The target is a bAvd-like domain-containing protein: MEGKQDELFTGPTLQKIEDMMEYAYPVLQQFPKSEKFAMAADIKLVMDVMLEKAVEAQKKYFKKTTLQELDIANTKLQHYLRVAFRLRFVSMHKYEVWSKQLVEIGKLLGSWLNTVKANSKT

Our starting nanobody, numbered sequentially along its chain: EVQLLESGGGEVQPGGSLRLSCAASGFTISKYLMSWYRQAPGKQREWVSVILPDGDTIYAESVKGRFTISRDNAKNTLYLQMSSLRAEDTAVYYCAKDRGGREFIPGYWGQGTLVTVKP

The two are predicted to dock like this:
Amino acid sequence: MEGKQDELFTGPTLQKIEDMMEYAYPVLQQFPKSEKFAMAADIKLVMDVMLEKAVEAQKKYFKKTTLQELDIANTKLQHYLRVAFRLRFVSMHKYEVWSKQLVEIGKLLGSWLNTVKANSKT
Amino acid sequence: EVQLLESGGGEVQPGGSLRLSCAASGFTISKYLMSWYRQAPGKQREWVSVILPDGDTIYAESVKGRFTISRDNAKNTLYLQMSSLRAEDTAVYYCAKDRGGREFIPGYWGQGTLVTVKP
């Protein structure tokens, strides 16, 4: 029964967020100890918001606002990462890999938002 | 009506390559998100790759660097080039017209093509 198994289905956006978090957590462990309860913790909270909003968007009928909030959180994380790189908390290679993942998530969100906006404006 | 027909599956040894095809009719594939998914026996269907209308491609981490999604707009056909195949890639592979919503129920799916990676 295709439909029943698909209720457990993880779409590309949620999958990429999970993959991004799996990459990010080891990187955050390498932040200075002084940042463990500061910037590193703040970044984890943004990732938690991203995960929450992705799950919420899959569950809700009206999801435009949820997707916009997810897109904002994704953008906020990109800025945190740039600051972390400038402060040398993240190497160039890790910055590039993590940033590319966030850009990919942004492209998926843009596509999802376009579909949702088209349905609501006609 | 939308129709998707996958082909190109078969048996291959570890490290081998295969190219999957998905012939589409009833719509223009370049105007939509087009995706590959796979389902191994006893497991949930999982997303593999997507190509966006503008041509950008995105991959699941488990296949990044080994699989390449592409399309031929003139033939209205989606492809998945698979290389460096592993036992865990064994699955039925499905082509999908993705709606952007990431919800399963309103999607269009083909009937699938089996890829078996044998020791």
């Amino acid at each position: 029964m295709e439909g029943k198994q698909d209720e457990l289905f993880t779409g590309p956006t949620l999958q990429k967020i999970e993959d991004m978090m799996e990459y990010a957590y080891p990187v955050l462990q390498q932040f200075p100890k002084s940042e463990k309860f500061a910037m590193a913790a703040d970044i984890k909270l943004v990732m938690d918001v991203m995960l929450e909003k992705a799950v919420e968007a899959q569950k809700k009928y009206f999801k435009k606002t949820t997707l916009q909030e997810l897109d904002i959180a994704n953008t906020k994380l990109q800025h945190y990462l740039r600051v972390a790189f400038r402060l040398r908390f993240v190497s160039m290679h890790k910055y590039e890999v993590w940033s590319k993942q966030l850009v990919e998530i942004g492209k998926l969100l843009g596509s999802w938002l376009n579909t949702v906006k088209a349905n609501s404006k006609t | 009506e939308v129709q998707l027909l996958e082909s190109g599956g078969g048996e291959v040894q570890p490290g081998g390559s295969l190219r999957l095809s998905c012939a589409a009719s009833g719509f223009t594939i370049s105007k939509y998100l087009m995706s590959w998914y796979r389902q191994a026996p006893g497991k949930q269907r999982e997303w593999v790759s997507v190509i966006l209308p503008d041509g950008d491609t995105i991959y699941a981490e488990s296949v990044k660097g080994r699989f390449t999604i592409s399309r031929d707009n003139a033939k209205n056909t989606l492809y998945l080039q698979m290389s460096s195949l592993r036992a865990e890639d064994t699955a039925v592979y499905y082509c999908a017209k993705d709606r952007g919503g990431r919800e399963f129920i309103p999607g269009y799916w083909g009937q699938g093509t089996l890829v078996t990676v044998k020791p």

Every structure and effect here comes from comparing computed models of the interface, not from measurement.

## Step 1: Positions 58 and 100

We begin with two binder replacements, I to Y at position 58 and G to I at position 100. I58 rests against target K16, E104 and L108, while G100 grazes target W112 and T115. Predicted affinity falls sharply. No reliable pose emerges, so contacts cannot tell us why.

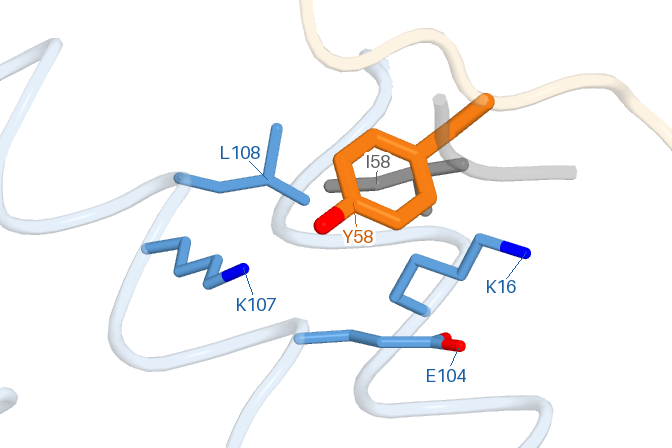
I to Y at position 58, old side chain gray and new orange, with target K16, E104, K107 and L108 in blue. Each close-up shows one of several predicted models, with close polar atoms joined by dashes; the discussion ignores those that don't recur across predictions.

## Step 2: Positions 58 and 104

Now I to Y at position 58 accompanies F to Y at position 104, where the phenylalanine touches target D6 and F9. The pair ranks lower than the incumbent, still our starting design. In a shifted pose, Y58 trades target K16 for K107 and Y104 finds no steady partner; either could be responsible.

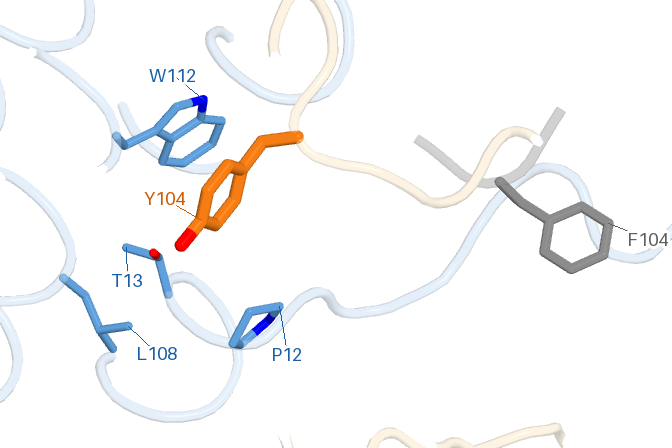
F to Y at position 104, old binder overlaid on the new pose, with target P12, T13 and W112.

## Step 3: Positions 52, 100 and 102

Next come L to K at position 52, G to R at 100 and R to Y at 102. L52 contacts target K107, and R102 target W112. The variant underperforms in silico. It docks differently, with Y102 against target T115, V116 and N119. K52 makes little contact, and R100 sits near target K63, which may repel it.

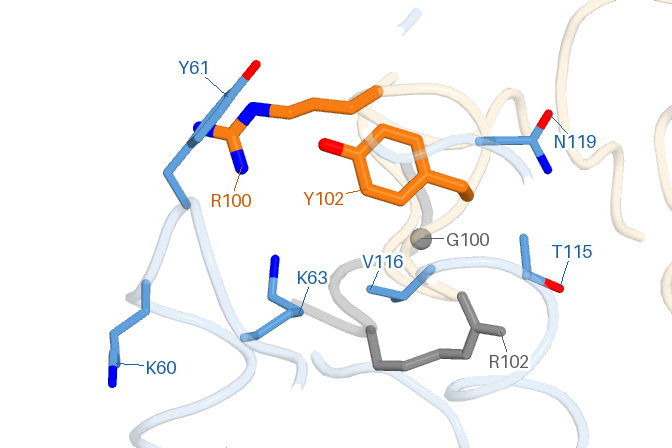
R to Y at 102 and G to R at 100, old binder overlaid on the new pose, with target Y61, K63 and T115.

## Step 4: Positions 59, 99 and 102

Consider Y to D at position 59, R to Y at 99 and R to L at 102. The old residues respectively hydrogen-bond to target K16, brush T115 and touch W112. The set is predicted to be tolerated, without gain, so the incumbent stays. Those contacts survive a shift in pose; position 59 bonds through its backbone, which may explain its tolerance.

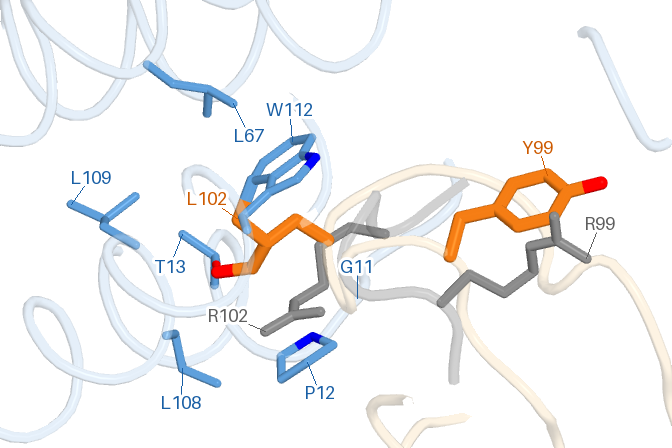
R to L at 102 and R to Y at 99, with target L108 and W112.

## Step 5: Positions 50, 100 and 103

Here we have V to R at position 50, G to F at 100 and E to D at 103. V50 skims target L108, and E103 target K63. This is predicted to be severely damaging. The model settles on no dependable pose, so crowding by the larger side chains is only a guess.

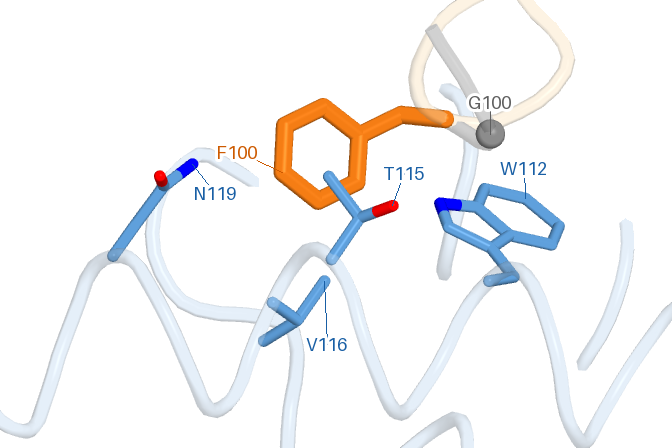
G to F at position 100, variant overlaid on the earlier pose, with target W112 and T115.

## Step 6: Positions 52, 100 and 104

Take L to E at position 52, G to L at 100 and F to N at 104. The leucine lies against target K107, the phenylalanine against D6 and F9. The variant ranks far lower, with no trustworthy pose to interpret. Every variant enlarging G100 has lost so far, though none changes it alone.

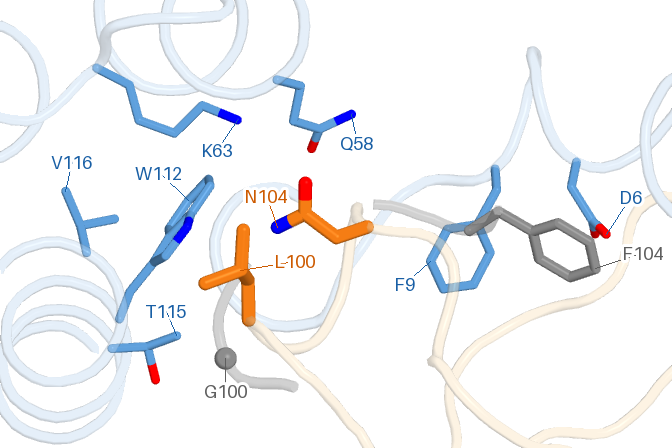
F to N at 104 and G to L at 100, variant overlaid on the earlier pose, with target D6, F9 and W112.

## Step 7: Position 52

What about L to V at position 52, shortening the side chain that meets target K107? Predicted affinity falls. Valine touches target S111 instead, and binder E61 loses its backbone hydrogen bond to target D19. Leucine's reach probably matters here.

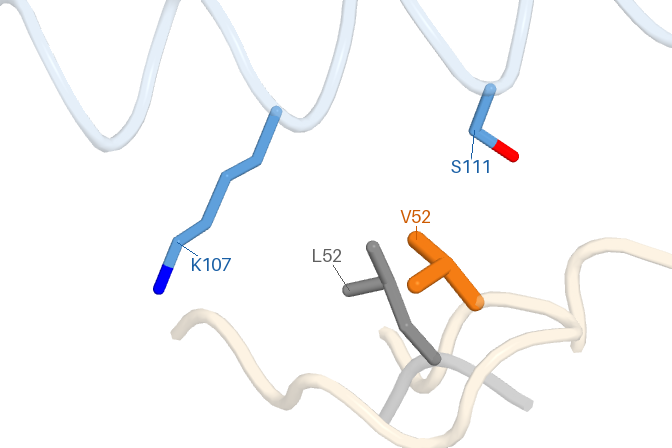
L to V at position 52, with target K107 and S111.

## Step 8: Positions 103 and 104

In CDR3 we have E to D at position 103, at the edge of target K63, and F to D at position 104, against target D6 and F9. The pair outperforms the start in silico and becomes the incumbent.

D103 forms a salt bridge with target K63. D104 nestles among target G11, P12, T13 and W112, hydrogen-bonding to both the backbone and side chain of T13. A short carboxylate plausibly suits this spot, since the start of a helix offers free backbone donors, but we cannot divide the credit.

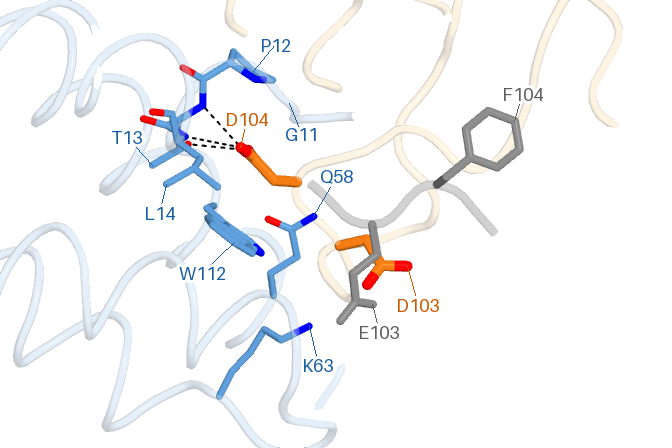
F to D at 104 and E to D at 103, old binder overlaid on the new pose, with target T13, K63 and W112.

## Step 9: Position 102

On that background comes R to G at position 102. The arginine now leans on target Y61 and hydrogen-bonds to it, while its backbone bonds to target K63. The replacement is predicted to be advantageous and is carried forward. Glycine has no stable contact, so contacts don't explain the gain; perhaps its flexibility relaxes the loop.

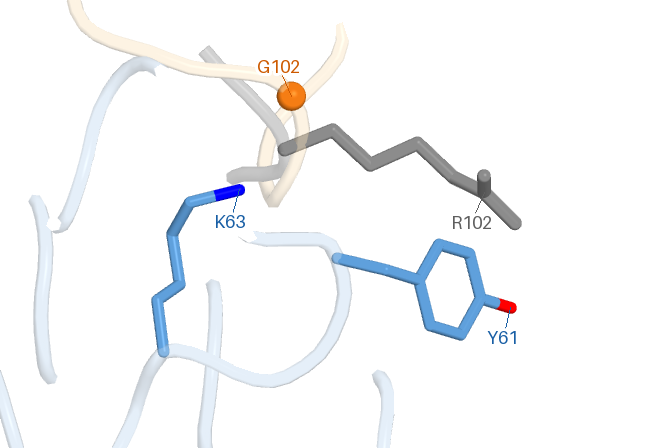
R to G at position 102, with target Y61 and K63.

## Step 10: Positions 58, 100 and 101

Next are I to V at position 58, G to A at 100 and G to P at 101. I58 meets target K16, E104 and L108, and both glycines brush target T115 and N119. The variant ranks below the incumbent. Valine keeps the same partners, A100 loses contact, and P101 presses against target T115, V116 and N119. Stiffening the loop may cost more than that packing returns.

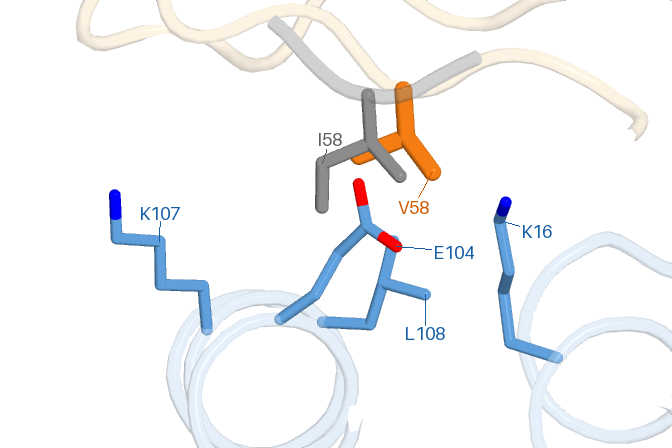
I to V at position 58, with target K16, E104 and L108.

## Step 11: Positions 33, 56 and 98

Now take L to N at position 33, D to S at 56 and D to G at 98. L33 only grazes target L108 and S111, D56 makes a salt bridge with target K107, and D98 skims target T115. Predicted affinity rises, and all three join the incumbent.

The salt bridge is gone and G98 has no lasting contact, but N33 hydrogen-bonds to target S111. The pose shifts, and binder G102 bonds backbone to backbone with target W112. These bonds may outweigh the bridge, although no replacement is isolated.

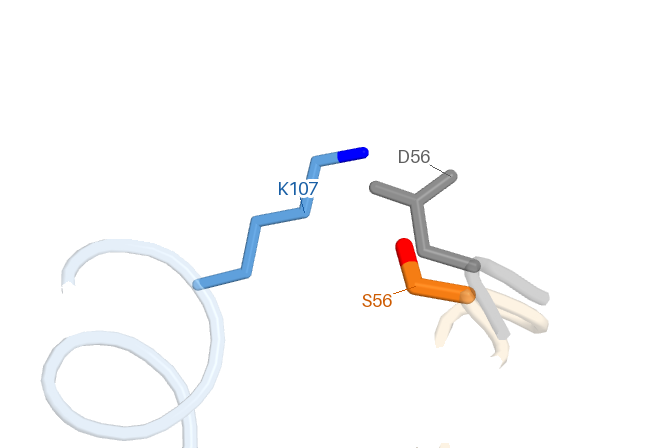
D to S at position 56, with target K107.

## Step 12: Position 58

Here I to V at position 58 appears alone, at the contact with target K16, E104 and L108. Predicted affinity is essentially unchanged, and we keep isoleucine. Valine holds the same partners, suggesting that the loss in step 10 came from replacing the glycines.

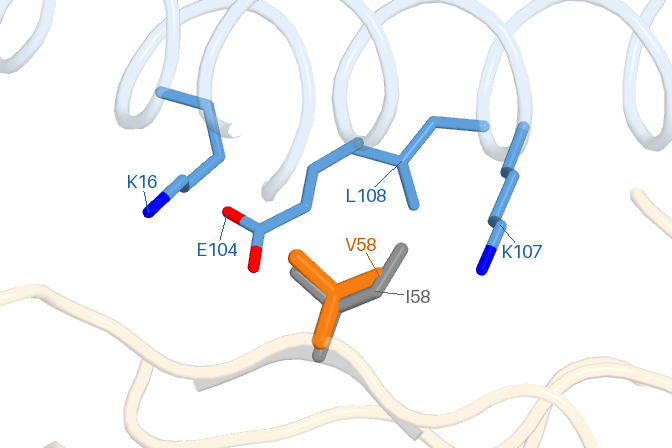
I to V at position 58, with target K16, E104, K107 and L108.

## Step 13: Positions 101, 102 and 103

Consider G to N at position 101, G to V at 102 and D to M at 103. G101 brushes target T115, G102's backbone bonds to target W112 and T115, and D103 now hydrogen-bonds to that same tryptophan. The variant underperforms badly in silico. N101 gains a backbone bond to target W112 and M103 lies against it, but the hydrogen bonds from 102 and 103 disappear, a likely source of the loss.

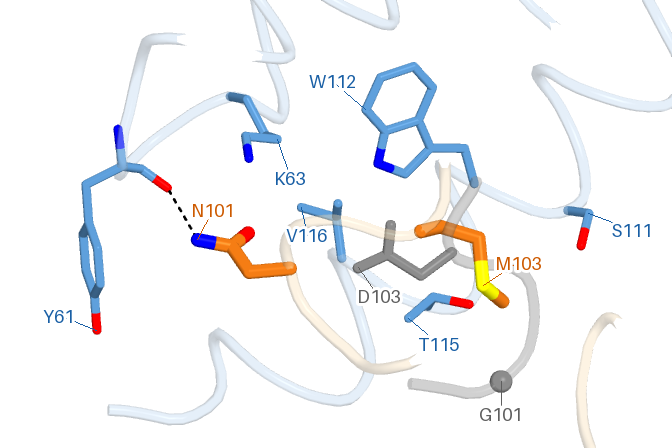
G to N at 101 and D to M at 103, old binder overlaid on the new pose, with target W112 and T115.

## Step 14: Positions 103 and 105

We turn to D to Y at position 103 and I to Y at 105. Both old residues touch target W112, and I105 also meets target F9 and Q58. The pair is predicted to be damaging. Y103 makes only glancing contacts, Y105 keeps just target F9, and binder G102 loses its backbone pairing with target W112. The rings may be too bulky here.

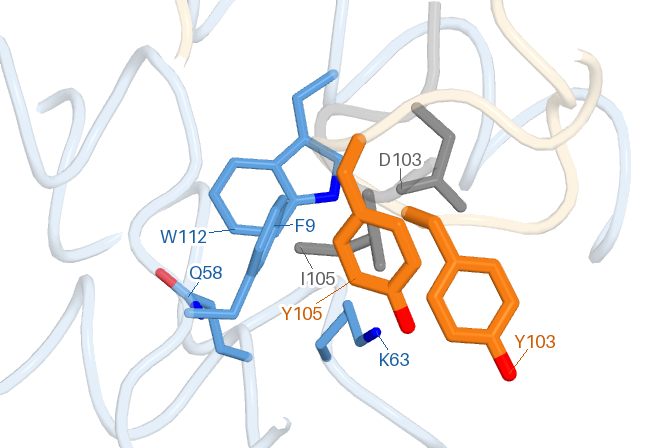
I to Y at 105 and D to Y at 103, with target F9, Q58 and W112.

## Step 15: Positions 102 and 106

Now come G to P at position 102, which bonds to target W112 and T115, and P to S at 106, which rests on target F9. The variant ranks lower. In a shifted pose, P102 touches target L108 and W112 without those bonds, and S106 loses contact. Proline's rigidity and missing amide hydrogen may contribute, as may the lost packing at 106.

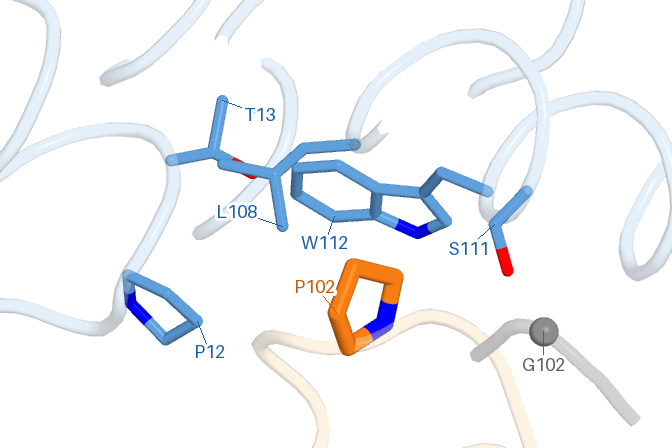
G to P at position 102, old binder overlaid on the new pose, with target L108 and W112.

## What this target wants

The best design combines steps 8, 9 and 11, and ranks far above the start with a confidently predicted interface: EVQLLESGGGEVQPGGSLRLSCAASGFTISKYNMSWYRQAPGKQREWVSVILPDGSTIYAESVKGRFTISRDNAKNTLYLQMSSLRAEDTAVYYCAKGRGGGDDIPGYWGQGTLVTVKP

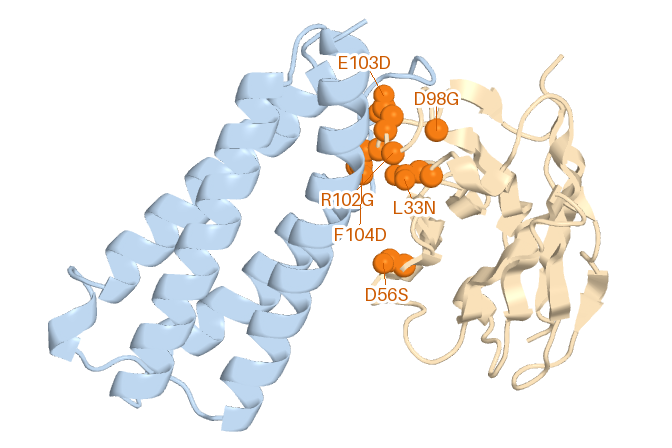
The final complex, target pale blue and binder pale orange, with side chains that differ from the start as orange spheres.

The predictions favor a CDR3 that fits closely around target W112: glycine at 102 for backbone bonding, aspartates at 103 and 104, the latter reaching target T13, and compact, nonpolar I105 and P106 against target F9.

Along the target helix spanning E104 to S111, they favor leucine at binder position 52, isoleucine or valine at 58 and, as part of a joint change, hydrogen-bonding asparagine at 33. Framework Y37, W47, E61 and K64 add aromatic packing and salt bridges, but remain untested.

The models disfavor shortening L52, as well as combinations that enlarge or stiffen the glycines at 100 to 102 or put tyrosine at 58 or 103 to 105.